Side-chain replacements in a nanobody against a pentapeptide repeat protein

The target is a pentapeptide repeat-containing protein from Cyanophyceae. The site spans a series of repeat loops and the helix and tail at the C-terminal end.

Target sequence: MTAEELLQRYANGERDFTGVDLSDEDFSLAQLSEINLRNAILNQTVFDCANLSGADLSSSYLFQSSFDSTDLSNANLSGSNLAESSFRNALLSNTNFSYTNLSSATFSNASVVSAIFDSALFCDTKMPDGTWRNDGCDFIEEWRRGEFRVS

Starting nanobody (VHH) sequence: QVQLQESGGGLVQAGGSLRLSCTASGRTFGIELMGWFRQAPGKEREFVATVLWGGGYTDYADSVKGRFTISRDNAKNTVYLQMNSLKPEDTAVYYCAALVMGPNVLDPRTTYWGQGTQVTVSS

Modelled complex:
Amino acid sequence: MTAEELLQRYANGERDFTGVDLSDEDFSLAQLSEINLRNAILNQTVFDCANLSGADLSSSYLFQSSFDSTDLSNANLSGSNLAESSFRNALLSNTNFSYTNLSSATFSNASVVSAIFDSALFCDTKMPDGTWRNDGCDFIEEWRRGEFRVS
Amino acid sequence: QVQLQESGGGLVQAGGSLRLSCTASGRTFGIELMGWFRQAPGKEREFVATVLWGGGYTDYADSVKGRFTISRDNAKNTVYLQMNSLKPEDTAVYYCAALVMGPNVLDPRTTYWGQGTQVTVSS
Repeated sequence: MTAEELLQRYANGERDFTGVDLSDEDFSLAQLSEINLRNAILNQTVFDCANLSGADLSSSYLFQSSFDSTDLSNANLSGSNLAESSFRNALLSNTNFSYTNLSSATFSNASVVSAIFDSALFCDTKMPDGTWRNDGCDFIEEWRRGEFRVS
Repeated sequence: QVQLQESGGGLVQAGGSLRLSCTASGRTFGIELMGWFRQAPGKEREFVATVLWGGGYTDYADSVKGRFTISRDNAKNTVYLQMNSLKPEDTAVYYCAALVMGPNVLDPRTTYWGQGTQVTVSS
């Protein structure tokens, strides 16, 4: 699905885009409040300056995605892979990041009032104050010791 | 769902250099780590080097620190191992590996392996 197609369907009142593949699409400045993107494939997708307030992005693939200056107030990103994602200057009031992979993500200058990070993975993660969190990097040492199995 | 293809192995004299490459294909968006392991005949597979796919953090086995450098090219889904000052003790099959996580941190992690590339260092 393309950004153009999604934006037209959203404008027509659709909100349920569960499981769609929008990788590499650009939604800069889009008005997408309350959109349902659960289980979506959103790798390298850009949402800079968009309105995603109240959106459901849970259980999504968001590797290398950008939310710079995005309104994510009350959004649900729980259970998502957010590795290498960017939230610079984002509004993250009451945003749910529970059970997310935040490896190498940045929150520089983000507003995180009442944001939820329960069981989020922090490894090489830049926090709003410019400090780094590395308390979730144990998987690296476990892997070096050969502790993960072949599928 | 991840396929790994190594290249760059071969025969080299002690003190020489080789550069290994590994390209990932398939469902690569879940990769957390890429790295290299090696196995000499009659020995267990051992860790060589790793890079955090997102952040560029690197780690090395003590036996290769200062001689080997791991690097990545995300645009090509490729990891490299530059091996300098090679010793006969570095002789092994070198395996590229990728650690993959599912959609969230509760999903089990899985290691995918390449076929291996032989590195032989003669004295």

All structures, and all gains, losses and ties in binding, are computed rather than measured. Numbering is sequential along each chain and follows no antibody scheme. Initially, the binder's CDR3 lies along target Tyr61, Asn81 and Tyr99, while residues from all three CDRs and the framework meet target Phe139, Trp143 and Arg144.

With L33R and P103K, the binder is predicted to bind far less readily and has no reliable pose. Binder Leu33 originally rests against target Phe139, Ile140 and Trp143, and binder Pro103 against target Tyr61. Long, charged side chains probably suit these surfaces poorly, though their effects cannot be separated. The starting design remains the parent sequence, which changes only when a variant improves on it.

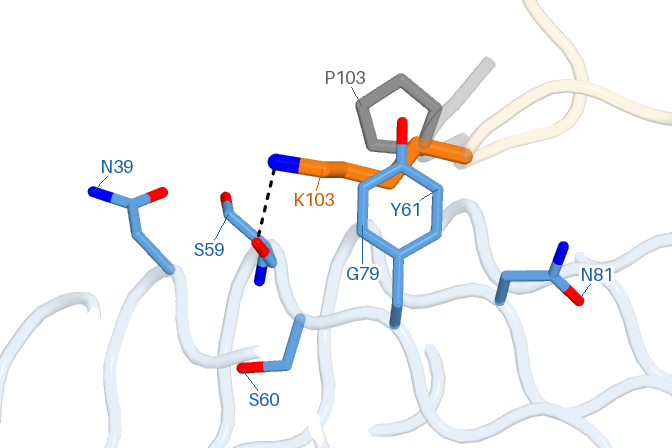
P103K near target Tyr61 and Asn81, with the old side chain gray, the new one orange and target residues blue. Only one of the repeated predictions is pictured each time, with dashes for its possible hydrogen bonds; a bond that most other predictions lack is treated as absent in the text.

The F29E and T110F variant is expected to be better able to bind. Glu29 retains contact with target Tyr61 but loses target Asn43, and Phe110 touches target Ser151 as threonine did. The backbone of binder Gly54 gains a hydrogen bond to target Ser104, while contacts with target Asn101 and Phe139 lapse. These exchanges do not clearly explain the gain. Both replacements enter the parent sequence.

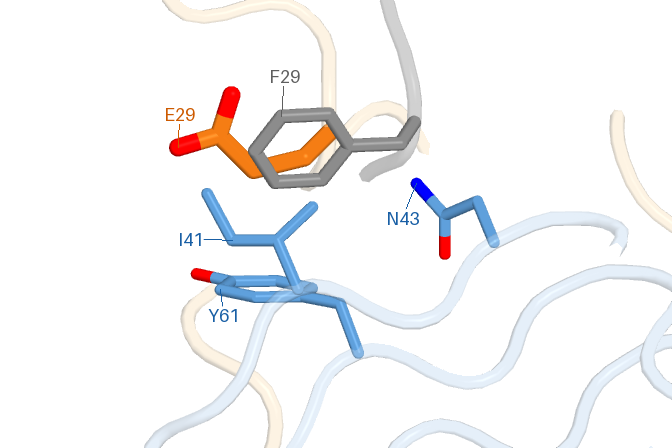
F29E near target Asn43 and Tyr61.

The sequence containing P103T binds about as tightly as the parent sequence in the prediction. Threonine donates a hydrogen bond to the backbone of target Gly79, but proline's backbone bond to target Asn81 disappears. The trade appears even, and the replacement is not kept.

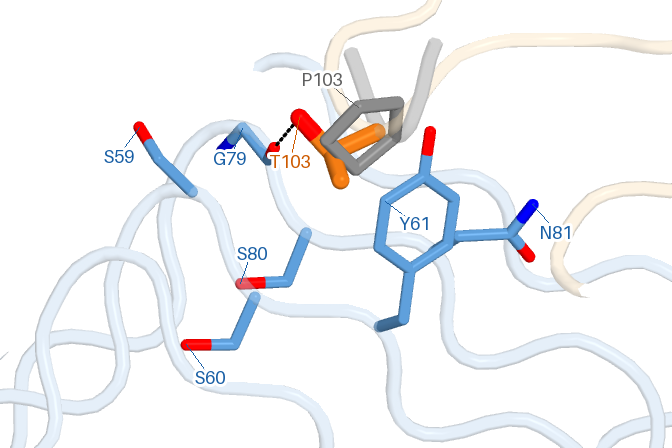
P103T near target Tyr61, Gly79 and Asn81.

Introduced together, A97W and N104L greatly loosen predicted binding, leaving no dependable pose. In the parent sequence, Ala97 adjoins target Trp143 and Asn104 pairs its backbone with target Gly79. Tryptophan may overfill the space beside Trp143, or leucine may disturb the CDR3 loop.

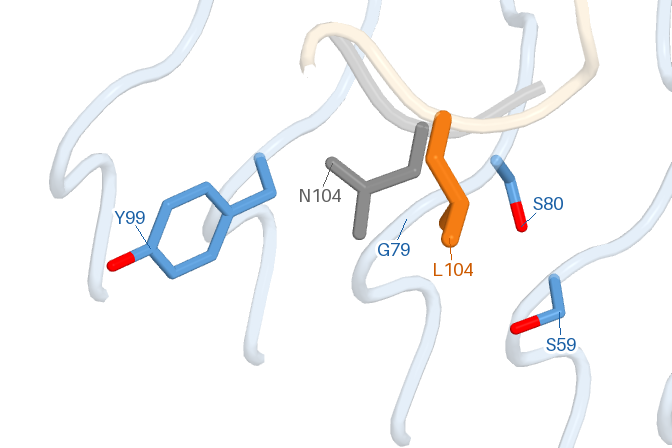
N104L near target Gly79 and Tyr99.

Carrying L106Y and Y112K, the binder is modelled as binding less readily. Tyr106 still meets target Tyr99, but Lys112 loses the contact its predecessor made with target Ser151. A salt bridge from binder Arg72 to target Glu84 also gives way to a backbone hydrogen bond from binder Gly54. Either loss could contribute.

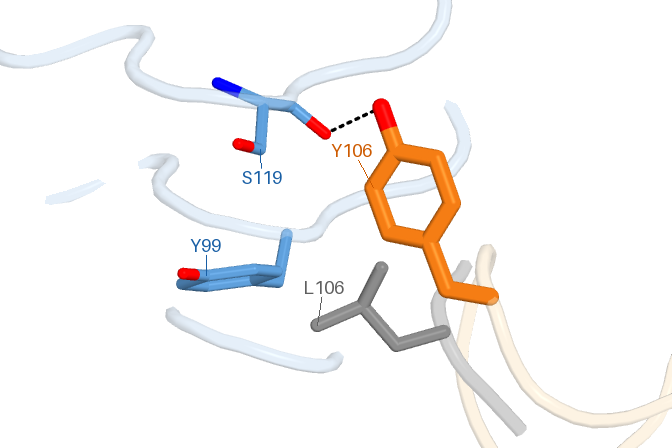
L106Y near target Tyr99 and Ser119.

The P103T and R109P variant is predicted to be better able to bind. Thr103 again bonds to target Gly79, and Pro109 takes over arginine's contact with target Phe148. Binder Leu52 and Met101 gain contacts with target Asp124 and Leu121, respectively, while backbone hydrogen bonds rearrange. Because P103T alone is neutral, the gain points to R109P, by itself or with threonine; proline may stiffen the loop against the aromatic ring. Both replacements are carried forward.

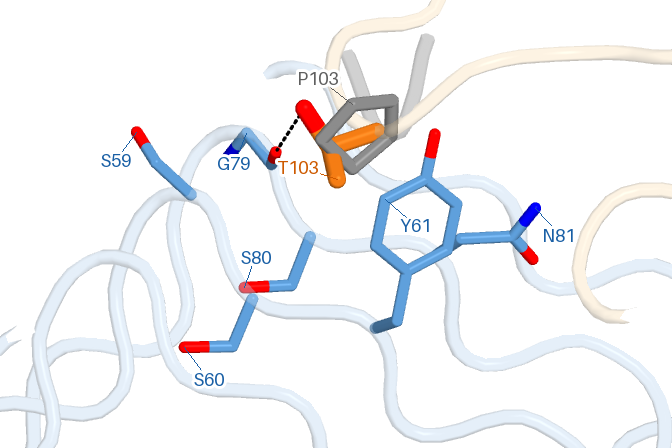
P103T near target Ser59, Ser60, Tyr61 and Gly79.

The sequence containing L33Y and T103I is computed to bind far more loosely, and its placement is uncertain. Tyrosine may crowd the hydrophobic patch of target Phe139, Ile140 and Trp143 where leucine sits. Isoleucine lacks the hydroxyl that links Thr103 to target Gly79.

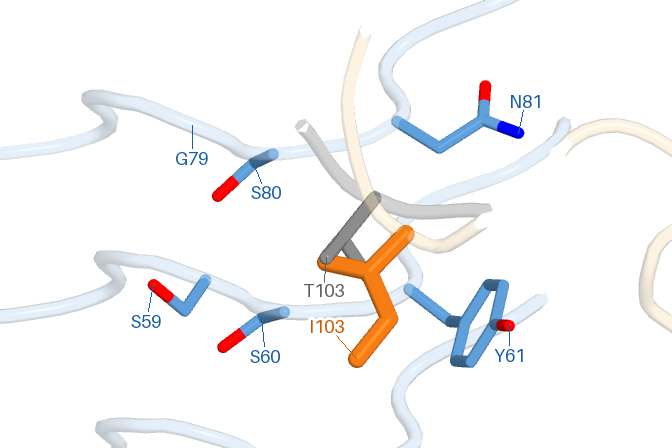
T103I near target Tyr61 and Gly79.

Built into the parent sequence, T103N and T111L loosen predicted binding. Asn103 bonds to the backbone of target Ser59 in place of Gly79. Leu111 touches target Trp143 and Phe148 but cannot reproduce threonine's side-chain hydrogen bonds to them. A new bond from binder Thr50 to target Trp143 apparently does not compensate.

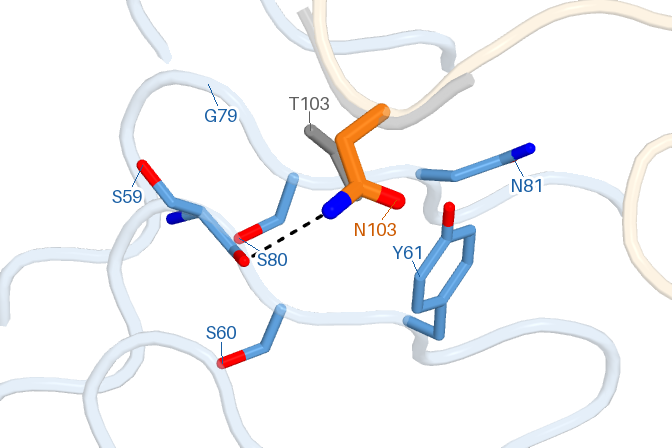
T103N near target Ser59, Tyr61 and Gly79.

With V105A and T111A, the binder is expected to bind less readily. Ala105 keeps its backbone bond and packing with target Tyr99 but no longer reaches target Thr100, Asn101 or Leu121. Ala111 only grazes target Trp143 and the tail. The shorter side chains plausibly give up useful packing and hydrogen bonding.

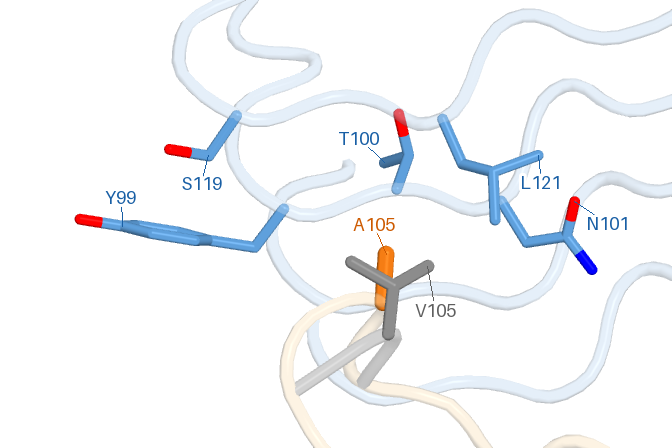
V105A near target Tyr99, Asn101 and Leu121.

The E29F variant leaves the binder about as able to bind, according to the prediction. Either side chain contacts target Asn43 and Tyr61 in this background. This indifference suggests that T110F supplied the earlier gain, although that replacement is never tested alone. Glu29 stays.

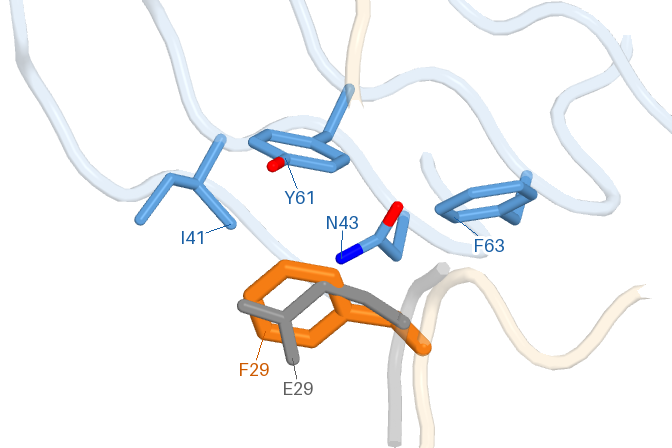
E29F near target Asn43 and Tyr61.

The sequence containing G56A and L99K is predicted to bind far more loosely, with no well-defined pose. Binder Leu99 lies against target Trp143 and Phe148, where lysine would probably bury a charge among aromatic rings. Binder Gly56 scarcely reaches target Asp124, but its flexibility may matter to the CDR2 turn.

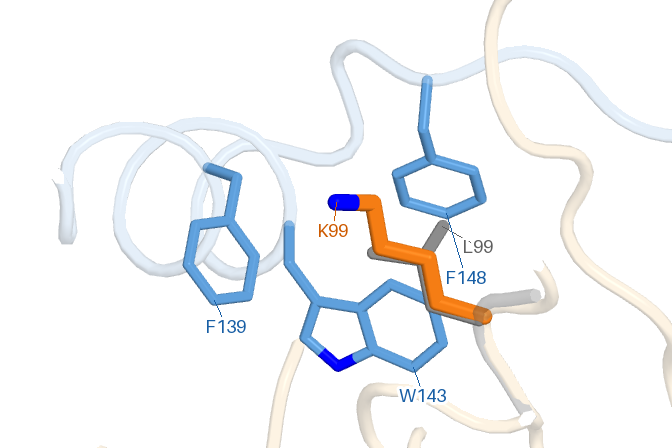
L99K near target Phe139, Trp143 and Phe148.

Introduced alone, Y57I tightens predicted binding. Tyrosine leans on target Ile140, whereas isoleucine sits against target Asp124. The backbones of binder Gly55 and Tyr60 gain hydrogen bonds to target Ser104 and Arg144, respectively, suggesting that the compact, branched side chain lets this segment settle more favorably. Ile57 joins the parent sequence.

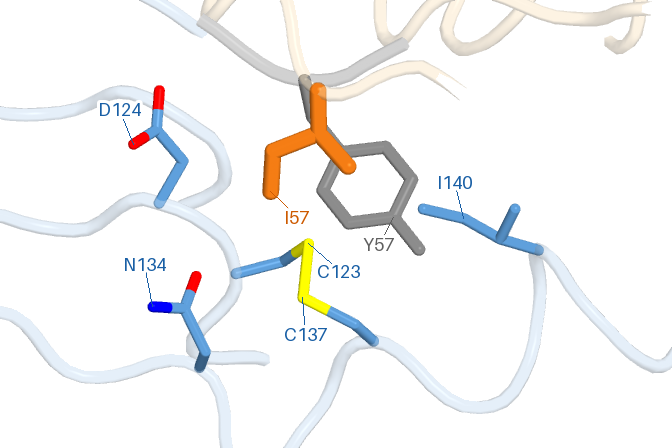
Y57I near target Asp124 and Ile140.

Bearing L33F and D59Q, the binder is computed to bind far less readily. Phe33 meets the same hydrophobic residues as leucine, but the surrounding packing shifts: binder Leu52 loses target Phe139, and target Phe148 exchanges binder Leu99 for binder Phe37 and Trp113. Gln59 removes a like-charge approach to target Glu141 but reduces the salt bridge with target Arg144 to a hydrogen bond, and binder Tyr60 loses its bond to that arginine. Both crowding and the lost charge pair are plausible causes.

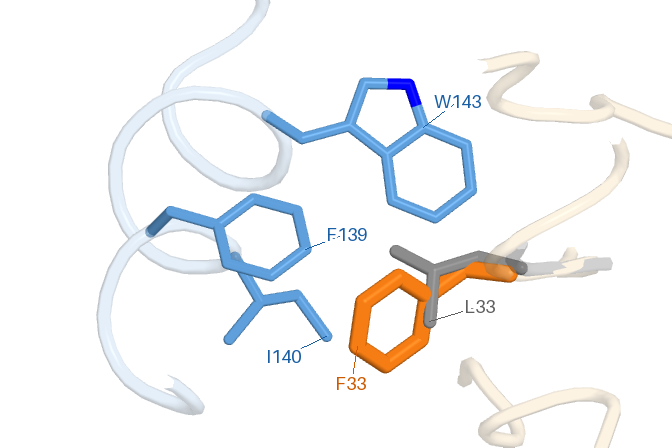
L33F near target Phe139, Ile140 and Trp143.

The M101T and P109V variant is expected to be less able to bind. Thr101 forms a hydrogen bond to target Asn81 but gives up methionine's contacts with target Leu121 and Phe139. Val109 loses proline's contact with target Phe148 and only brushes target Arg149. Reduced hydrophobic packing probably outweighs the polar gain.

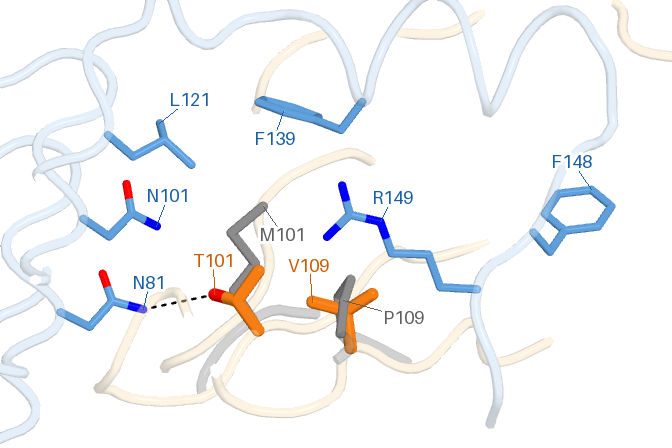
M101T and P109V near target Asn81, Leu121, Phe139 and Phe148.

The sequence containing T103P and T111N is modelled as binding more loosely. Pro103 trades the bond to target Gly79 for the earlier one to target Asn81. Asn111 still hydrogen-bonds to target Trp143 but no longer packs against it, and its other bonds move from target Phe148 to Arg149 and Ser151. Since proline and threonine tie at position 103 in an earlier background, T111N is the likelier cause.

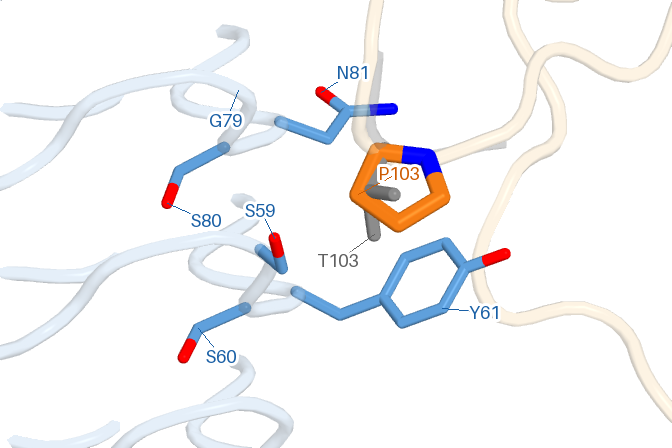
T103P near target Tyr61, Gly79 and Asn81.

Placed in the parent sequence, I57T and T111W greatly loosen predicted binding. Thr57 hardly reaches target Asp124, which isoleucine contacts. Trp111 lies against target Trp143 and Phe148 without threonine's hydrogen bonds, suggesting that added aromatic surface is a poor substitute for them, though either replacement may contribute.

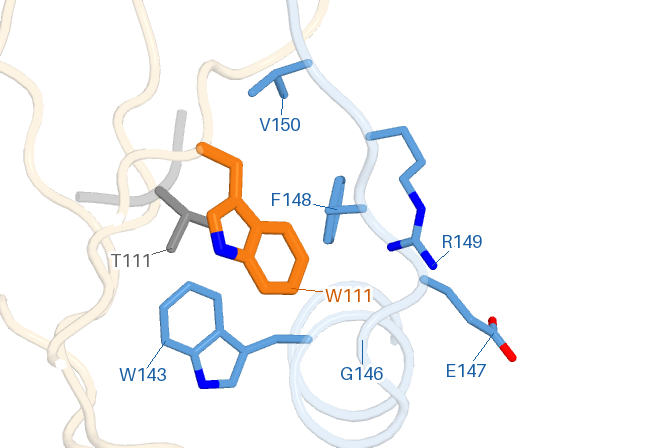
T111W near target Trp143 and Phe148.

With I57E and N104D, the binder is predicted to bind far less readily, and no reliable pose emerges. Glutamate would put a negative charge where isoleucine meets target Asp124, which suggests repulsion. Aspartate would add another where Asn104 lies against the backbone of target Gly79.

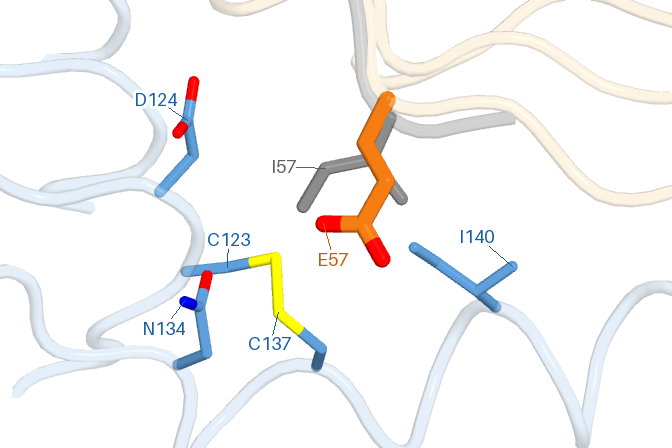
I57E near target Asp124 and Ile140, with the variant laid onto the earlier design's pose.

The E32H and M101W variant is computed to be far less able to bind. His32 preserves the hydrogen bonds to target Asn101 and Ser103, and Trp101 still touches target Leu121 and Phe139. Binder Asn104 and Val105 lose packing with target Gly79 and Thr100, respectively. Tryptophan may displace CDR3, but the contacts do not account for so large a decline.

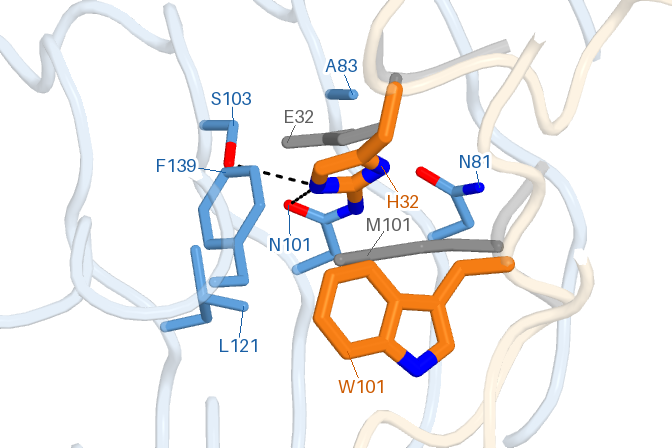
E32H and M101W near target Asn101, Ser103, Leu121 and Phe139.

The best design overall carries F29E, Y57I, P103T, R109P and T110F. It is predicted to bind far better than the starting design, with a confidently modelled interface.

Final sequence: QVQLQESGGGLVQAGGSLRLSCTASGRTEGIELMGWFRQAPGKEREFVATVLWGGGITDYADSVKGRFTISRDNAKNTVYLQMNSLKPEDTAVYYCAALVMGTNVLDPPFTYWGQGTQVTVSS

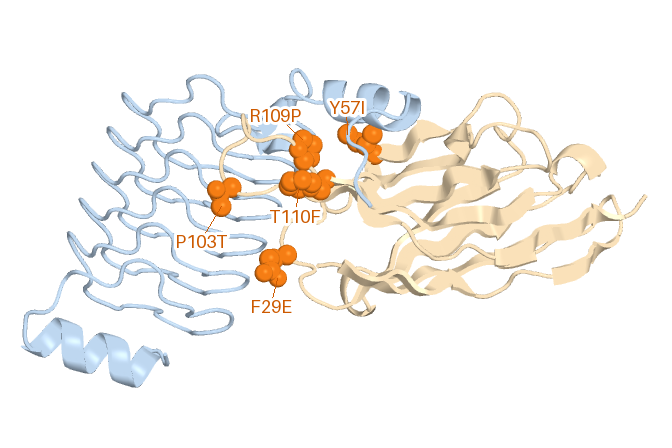
The final complex, with the target pale blue, the binder pale orange and side chains that differ from the start as orange spheres.

The predictions favor moderately sized nonpolar side chains against target Phe139, Trp143 and Phe148, supplied by binder Leu33, Ala97, Leu99, Met101 and Pro109. At binder position 111 they favor threonine, which combines packing with hydrogen bonds; every variant containing leucine, alanine, asparagine or tryptophan there fares worse. Along the repeats, they favor binder Ile57 beside target Asp124 and binder Val105 between target Tyr99 and Leu121. Binder Glu32, Asp59 and Asn104 provide the retained polar links to target Asn101, Arg144 and Gly79. Position 29 accepts glutamate or phenylalanine, position 103 accepts threonine or proline, and phenylalanine appears useful at 110. Most of these preferences are inferred from paired replacements. Taken together, the predictions disfavor new charge or large rings in the hydrophobic patch, acidic side chains near target Asp124, and loss of the salt bridge to target Arg144.